Nanobody variants against the bacterial addiction module toxin RelE

Target, RelE: MVGAVEYKASVASDLRRLERRAALRVLATIERALGTRGRQGEALGGEFAGLYRLRAGDYRVIYARTDRGYLVLRIAHRGEVYRDAPRRPG

Starting nanobody (both chains are numbered sequentially): QLQLVESGGGLVQAGGSMRLSCAASRNADIVLMGWHRQAPGKQRELVAKILLGKITYADSVKGRFTISRDNTKNTVYLQMNSLKVEDTAVYYCAAYDLDRSRAYWGQGTQVTVSS

Folding the sequences together gives this model.
């Protein structure tokens, strides 16, 4: 059985903000990447092990690996998903 | 801007205990909180984290340290027992704020374990 792909409740709002066709394409990308073969996106870095980013066209999907599969936490336009390095302690 | 404020550090004798706290400055959807440490001349390393309720510890602290979180206050705690001199480090709180898709770090708190 393929691991479950679950969605945090707030993701419904994320999807509603997208144009319908874009939302469907993002969902298809998520299911292809996570639902069948477990092909993962890029880890967010060692400090944030367990959080991942998947690219879906102009959108980014933030998700976590769980005991049951995957949990999608956020879907946002790439311009909203930050590019600055995290502030680092000196 | 999210600020993380650490407290509770200081000097303690080997074998002793200490509790660190880290509070987020505002209510945010924080899906990951944890503690890292950096000893002089060493790389920063994970100590413990909570990701969506799942706890992970570095092997070096398992059985001695306990992380917990008060979600009503976006506050994470680190209970450190059976402290050793090699636990001496600056301890940093870290959090991933989902609303901003950003990581935030505290300024650090010094923990010094004397023999």
């Amino acid at each position: 059985m393929v691991g479950a792909v679950e969605y945090k409740a707030s993701v419904a709002s994320d999807l509603r903000r997208l144009e319908r066709r874009a939302a469907l394409r993002v969902l298809a990308t998520i299911e292809r990447a996570l639902g069948t073969r477990g092909r993962q996106g890029e880890a967010l870095g060692g400090e944030f092990a367990g959080l991942y980013r998947l690219r879906a066209g102009d959108y980014r999907v933030i998700y976590a690996r769980t005991d049951r599969g995957y949990l999608v936490l956020r879907i946002a336009h790439r311009g909203e998903v930050y590019r600055d390095a995290p502030r680092r302690p000196g | 801007q999210l600020q993380l404020v650490e407290s509770g550090g200081g000097l303690v004798q080997a074998g002793g205990s200490m509790r660190l706290s880290c509070a987020a400055s505002r209510n945010a959807d924080i899906v990951l909180m944890g503690w890292h440490r950096q000893a002089p001349g060493k790389q920063r390393e994970l100590v413990a984290k909570i990701l969506l309720g799942k706890i992970t510890y570095a092997d070096s602290v398992k059985g001695r340290f306990t992380i917990s979180r008060d979600n009503t206050k976006n506050t994470v705690y680190l209970q450190m027992n059976s402290l050793k001199v090699e636990d001496t480090a600056v301890y940093y709180c870290a959090a991933y704020d989902l609303d901003r898709s950003r990581a935030y770090w505290g300024q650090g708190t010094q923990v010094t374990v004397s023999s």

All structures and effects described here are computed, and none rests on a binding measurement.

1. What does L51->W/L98->W do, putting tryptophans into the binder's CDR2 and CDR3? Result: it is predicted to diminish binding greatly. Binder L51 lies against target G50 and L51, and binder L98 against target K8, L73 and R74. The candidate cannot be placed reliably on RelE, perhaps because one or both rings are too bulky. The starting sequence remains the working design.

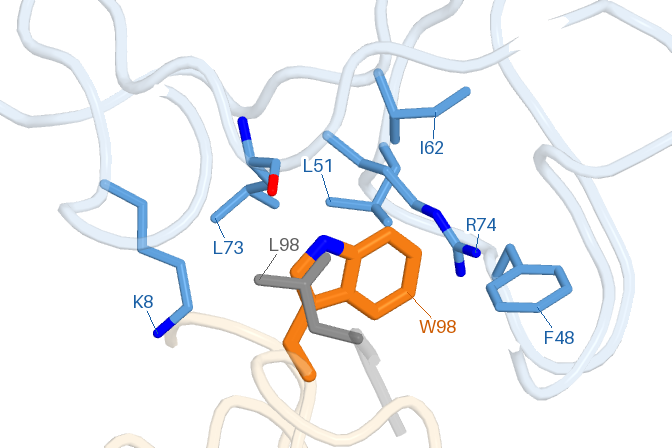
Binder L98->W near target K8, L73 and R74, with the old side chain gray, the new one orange and target residues blue. Here and below, any dashes link polar atoms that lie close in one sampled model; the text follows the consensus of the predictions, so the two can differ.

2. How does S101->I/A103->G, in CDR3, affect binding? Result: the predicted effect is strongly positive, and both changes enter the working design. Isoleucine gives up serine's hydrogen bond to target R74, but rests against that residue, keeps V81 and reaches I62, a largely nonpolar setting suited to it. Glycine only grazes target F48, which alanine contacts. Nearby, binder V31 gains target L73 and binder L52 gains target L71. Neither change can take the credit alone.

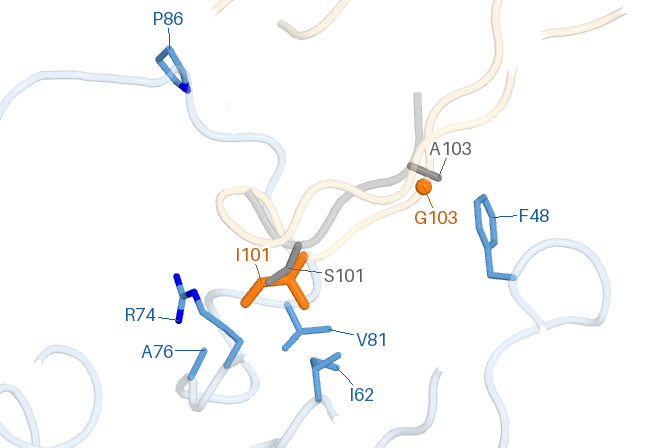
Binder S101->I/A103->G with target F48, I62, R74 and V81.

3. What follows from R102->Q/G103->A in CDR3? Result: predicted binding is sharply diminished, so the working design stands. Binder R102 forms a salt bridge with target D84, whereas neutral glutamine leans on P86. Alanine restores contact with target F48, which binder A94 and W105 now also meet. The added contacts bring no net benefit; the lost charge pair, the extra methyl group or both may be responsible.

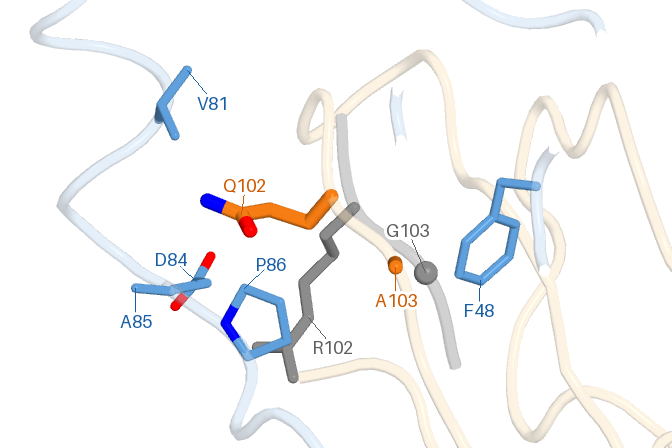
Binder R102->Q/G103->A beside target F48, D84 and P86.

4. What does the CDR2 change L51->W do by itself? Result: the predicted effect is strongly negative, and leucine stays. Binder L51 sits against target G50 and L51, while the tryptophan candidate has no dependable bound arrangement. Contact with a glycine means a close approach to the target's backbone, which probably leaves little room for a double ring. This change could account for candidate 1, leaving the effect of L98->W unknown.

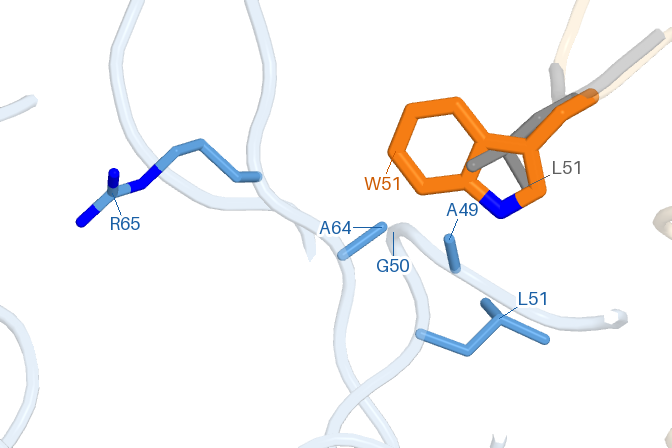
Binder L51->W with target A49, G50 and L51.

5. How does the binder fare with Y96->P/Y104->W in CDR3? Result: the pair is predicted to diminish binding substantially and is dropped. Binder Y96 spans target L44, F48 and L51, but proline keeps only F48. Binder Y104 brushes target F48 and D84, and tryptophan finds no lasting partner. The nanobody also shifts, losing contacts from its V31, H36 and L52. Proline may both uncover a hydrophobic patch and distort the loop, though its effect is not isolated.

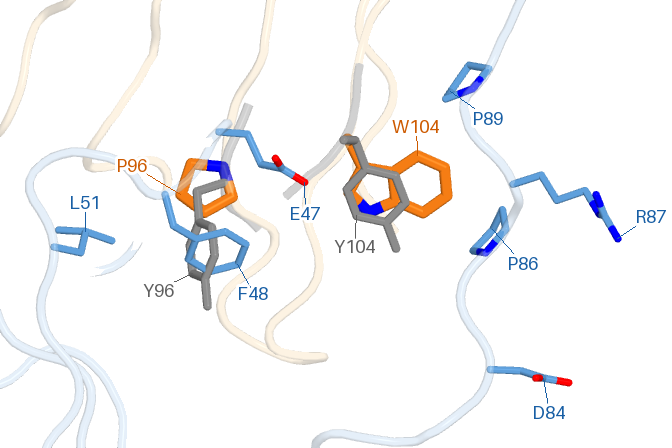
Binder Y96->P/Y104->W among target E47, F48, L51 and D84.

6. What happens with Y96->L/G103->A, also in CDR3? Result: there is a large negative effect on predicted binding, and neither change is kept. In the working design, Y96 covers target L44, F48 and L51, while G103 skims F48. The candidate yields no trustworthy complex. Leucine may be a poor substitute for the broad aromatic ring, but the alanine, shared with candidate 3, is also a suspect.

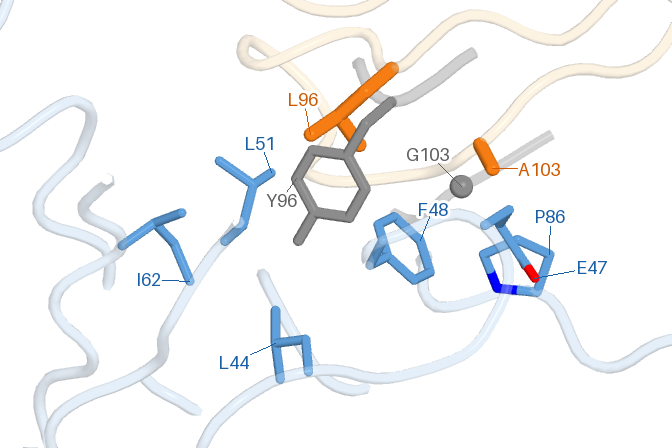
Binder Y96->L/G103->A near target L44, F48 and L51.

7. What is the effect of D97->Q/L98->R, which moves CDR3 toward positive charge? Result: binding is predicted to diminish steeply, leaving the working design as it is. Binder D97 has no persistent target contact, but L98 touches target K8 and L73 and hydrogen-bonds to R74 through its backbone. No convincing placement emerges for the candidate. Target K8 and R74 may repel the arginine, although losing the aspartate could matter too.

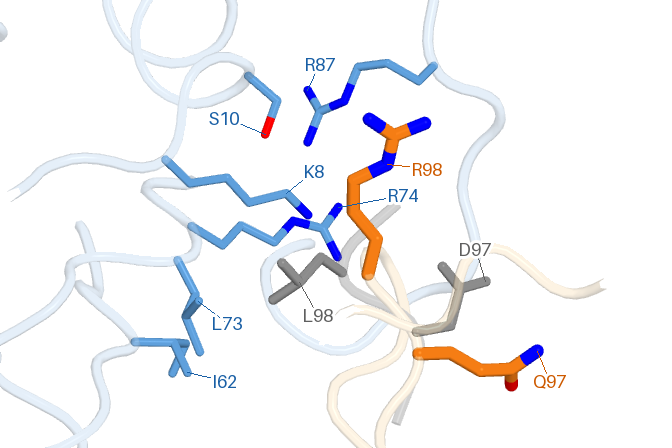
Binder D97->Q/L98->R with target K8, L73 and R74.

8. What comes of shortening a CDR1 side chain with V31->A? Result: it is predicted to boost binding and joins the working design. Valine contacts target L51 and L73, which alanine scarcely reaches. Elsewhere, binder A94 gains target F48, binder W105 gains target R88, and binder L98 trades target K8 for I62, while binder L52 loses target L71. A smaller residue here plausibly lets the rest of the interface settle more favorably.

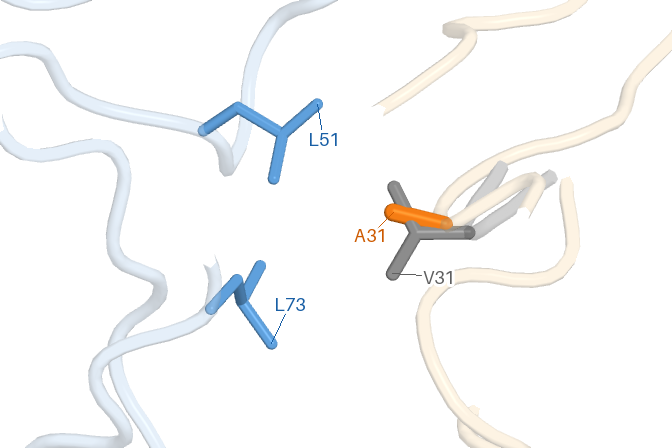
Binder V31->A beside target L51 and L73.

9. How does R100->S/I101->M in CDR3 compare? Result: the predicted effect is positive, and the candidate becomes the working design. Binder position 100 is marginal to the interface with either residue. Methionine retains isoleucine's contacts with target I62, R74 and V81 and extends to R60, I75 and A76. Binder Y96 also gains target I62, and binder L98 settles against target R74. The long, flexible methionine seems suited to these target strands, though serine may contribute.

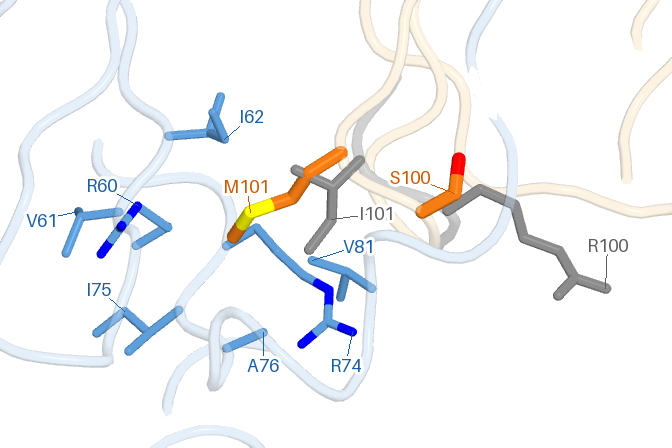
Binder R100->S/I101->M with target R60, I62, R74, I75, A76 and V81.

10. What does M101->S do in CDR3? Result: it is predicted to diminish binding greatly, so methionine stays. Of methionine's target partners, serine holds only V81, adding a hydrogen bond between its backbone and that of Y82. Binder L98 swaps its packing against target R74 for K8, and binder W105 loses target F48. The new polar bond apparently cannot replace broad hydrophobic coverage of the strands.

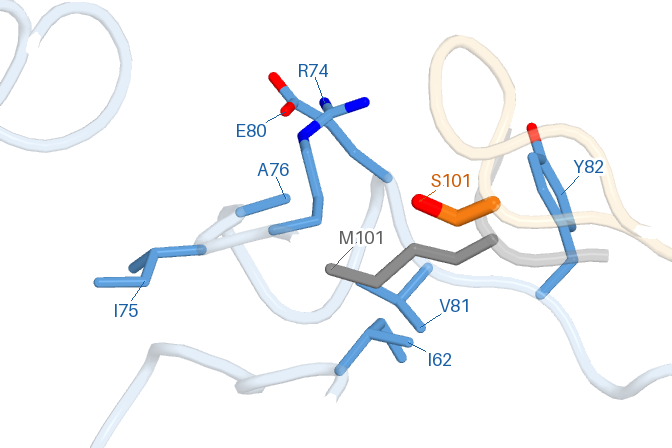
Binder M101->S near target I62, R74, V81 and Y82.

11. What happens when G103->L adds a side chain to CDR3? Result: the predicted effect is strongly negative, and glycine is retained. Glycine lies at the edge of contact with target F48 and P86, whereas leucine presses on F48. Binder R102 gains a hydrogen bond to the backbone of target Y82, but binder M101 loses target I75. This single change suggests that the loop needs glycine's small size or backbone freedom more than another contact.

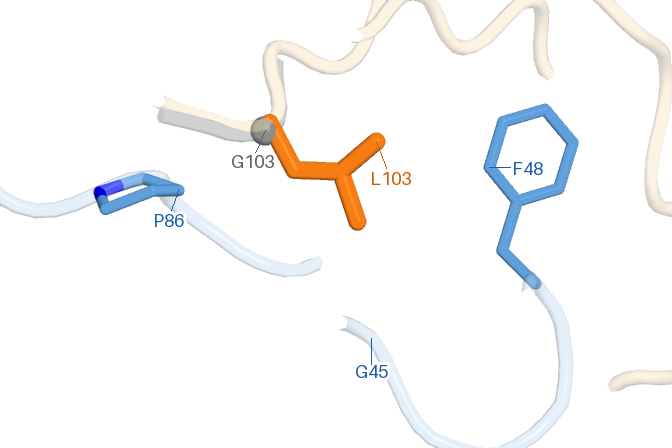
Binder G103->L with target G45, F48 and P86.

12. How does A94->E, at the base of CDR3, affect binding? Result: predicted binding diminishes sharply, and the change is set aside. Alanine nestles against target E47 and F48; with glutamate, the binder's position is uncertain. A longer, negatively charged side chain probably crowds the phenylalanine ring and repels the target's own glutamate.

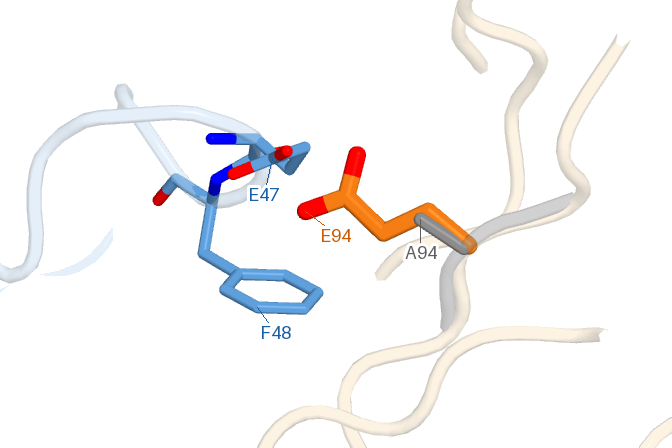
Binder A94->E, laid onto the working design's pose, with target E47 and F48.

13. What follows from D29->T/A31->I in CDR1? Result: the pair has a large negative effect on predicted binding and is not adopted. Threonine loses aspartate's salt bridge to target K8 and finds no stable replacement. Isoleucine meets target L51, as alanine now does, and binder M101 loses target I75. Both the missing charge pair and the added bulk are plausible causes, the latter in keeping with candidate 8.

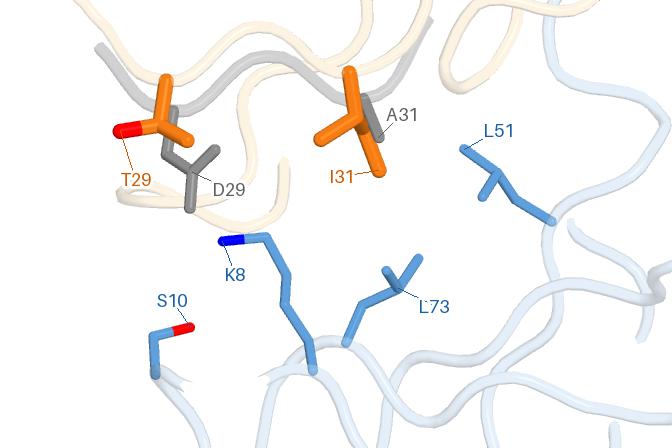
Binder D29->T/A31->I beside target K8, L51 and L73.

14. What does L32->Y/G103->S do across CDR1 and CDR3? Result: it is predicted to diminish binding substantially, and the working design holds. Binder L32 rests on target F48 and L51; tyrosine keeps F48, drops L51 and hydrogen-bonds to the backbone of E47. Serine makes fuller contact with target F48 than glycine does. Binder L98 and M101 lose packing against target R74 and I75, respectively. Extra bulk around target F48, from either change, may displace CDR3.

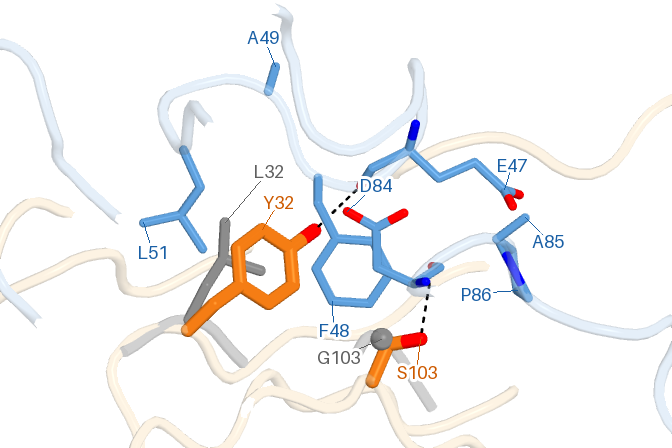
Binder L32->Y/G103->S among target E47, F48, L51 and P86.

15. How does M101->I in CDR3 fare on its own? Result: the predicted effect is negative, so methionine is kept. Isoleucine holds target I62, R74 and V81 but misses R60, I75 and A76. Binder Y96 loses target I62, binder L98 exchanges packing against target R74 for K8, and binder D99 loses its backbone hydrogen bond to R74. This supports a role for methionine in candidate 9, probably through its longer, unbranched reach.

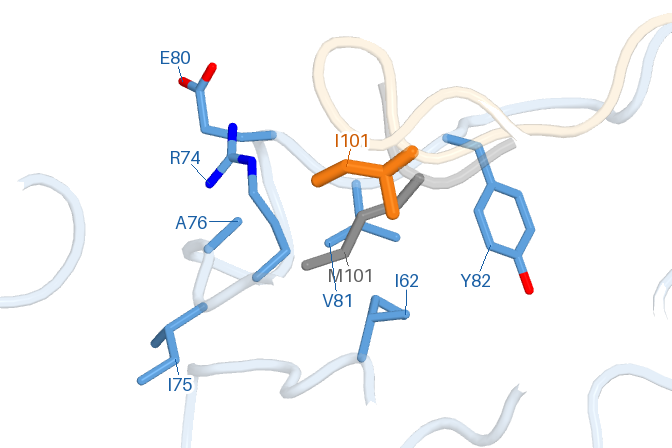
Binder M101->I with target I62, R74, I75, A76 and V81.

16. What is the effect of K49->Q/L52->K in CDR2? Result: binding is predicted to diminish, and neither change carries forward. Glutamine preserves the hydrogen bond to the backbone of target A49. The new lysine touches target L71, where leucine touches L73. Binder H36 gains a hydrogen bond to the backbone of target E47, but binder A94 loses target F48 and binder M101 loses target I75 and A76. The contacts do not reveal which change is responsible.

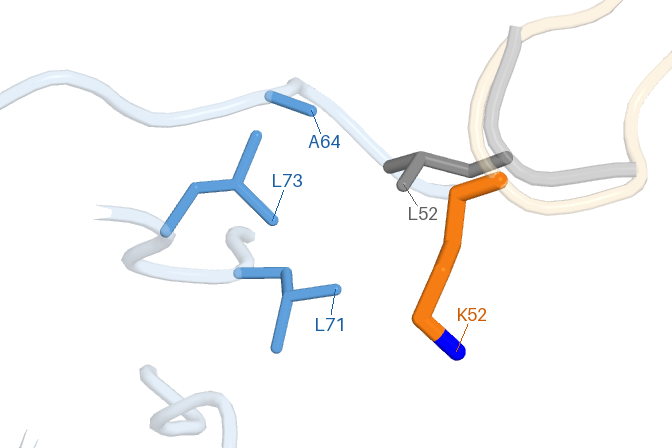
Binder L52->K near target A64, L71 and L73.

17. What comes of D29->S/L98->Y in CDR1 and CDR3? Result: the predicted effect is negative, and the working design is unchanged. Serine forfeits the salt bridge to target K8. Tyrosine stays against target L73 and R74 and reaches K8, but lacks leucine's I62 contact and backbone hydrogen bond to R74. Binder D99 gains a salt bridge to target R74 and binder M101 reaches target V61, seemingly too little to offset the losses.

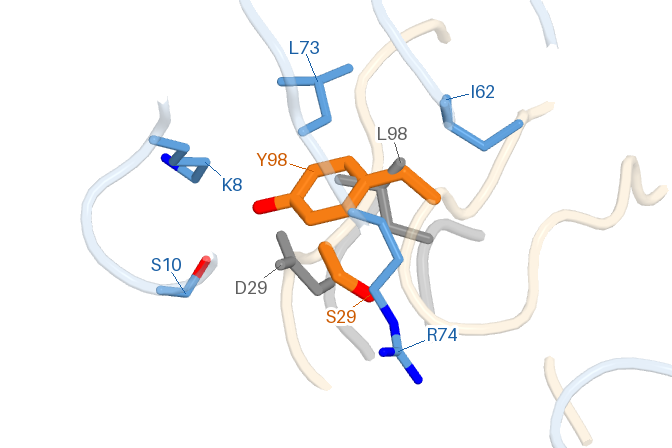
Binder D29->S/L98->Y with target K8, I62, L73 and R74.

The best design overall is candidate 9. It differs from the start by V31->A/R100->S/S101->M/A103->G, which together are predicted to boost binding greatly, and its interface is modelled with confidence.

Final sequence: QLQLVESGGGLVQAGGSMRLSCAASRNADIALMGWHRQAPGKQRELVAKILLGKITYADSVKGRFTISRDNTKNTVYLQMNSLKVEDTAVYYCAAYDLDSMRGYWGQGTQVTVSS

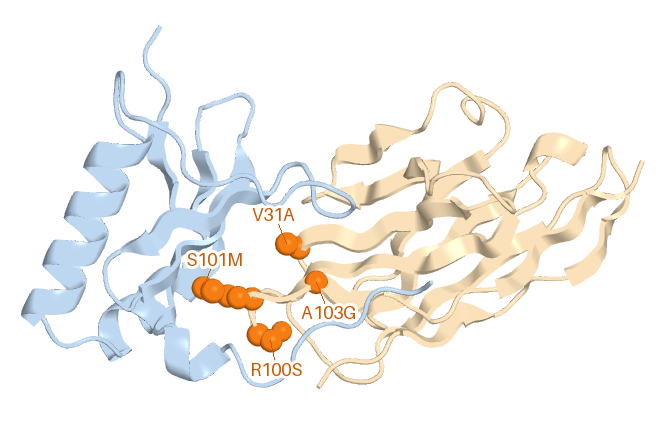
The whole final complex, with the target pale blue, the binder pale orange and the side chains that differ from the start as orange spheres.

What does RelE want from a binder? The predictions favor a long, flexible hydrophobic side chain at binder position 101, lying across the target strands that carry R60, I62 and R74 to A76: methionine ranks above isoleucine and far above serine. Binder L98 adds nonpolar contact alongside, and both its backbone and that of D99 hydrogen-bond to target R74.

Around target F48 and L51, the favored design combines an aromatic Y96 and leucines at binder positions 32 and 51 with small neighbors: alanine at 31 and 94 and glycine at 103. Single changes support the choices at 31, 51, 94, 101 and 103, while the evidence at 32, 96 and 98 comes only from paired changes.

Paired changes likewise favor keeping the acidic binder D29 near target K8 and the basic binder R102 near target D84. Binder framework residues H36, R44, Y92 and W105 cover target E47 and the loop from P86 to P89, though their importance is untested.

The predictions argue against tryptophan at binder position 51, an acid at 94, a short polar residue at 101, added bulk at 31 or 103 and, less certainly, a positive charge at 98. At several positions, leaving room appears to serve predicted binding better than adding a contact.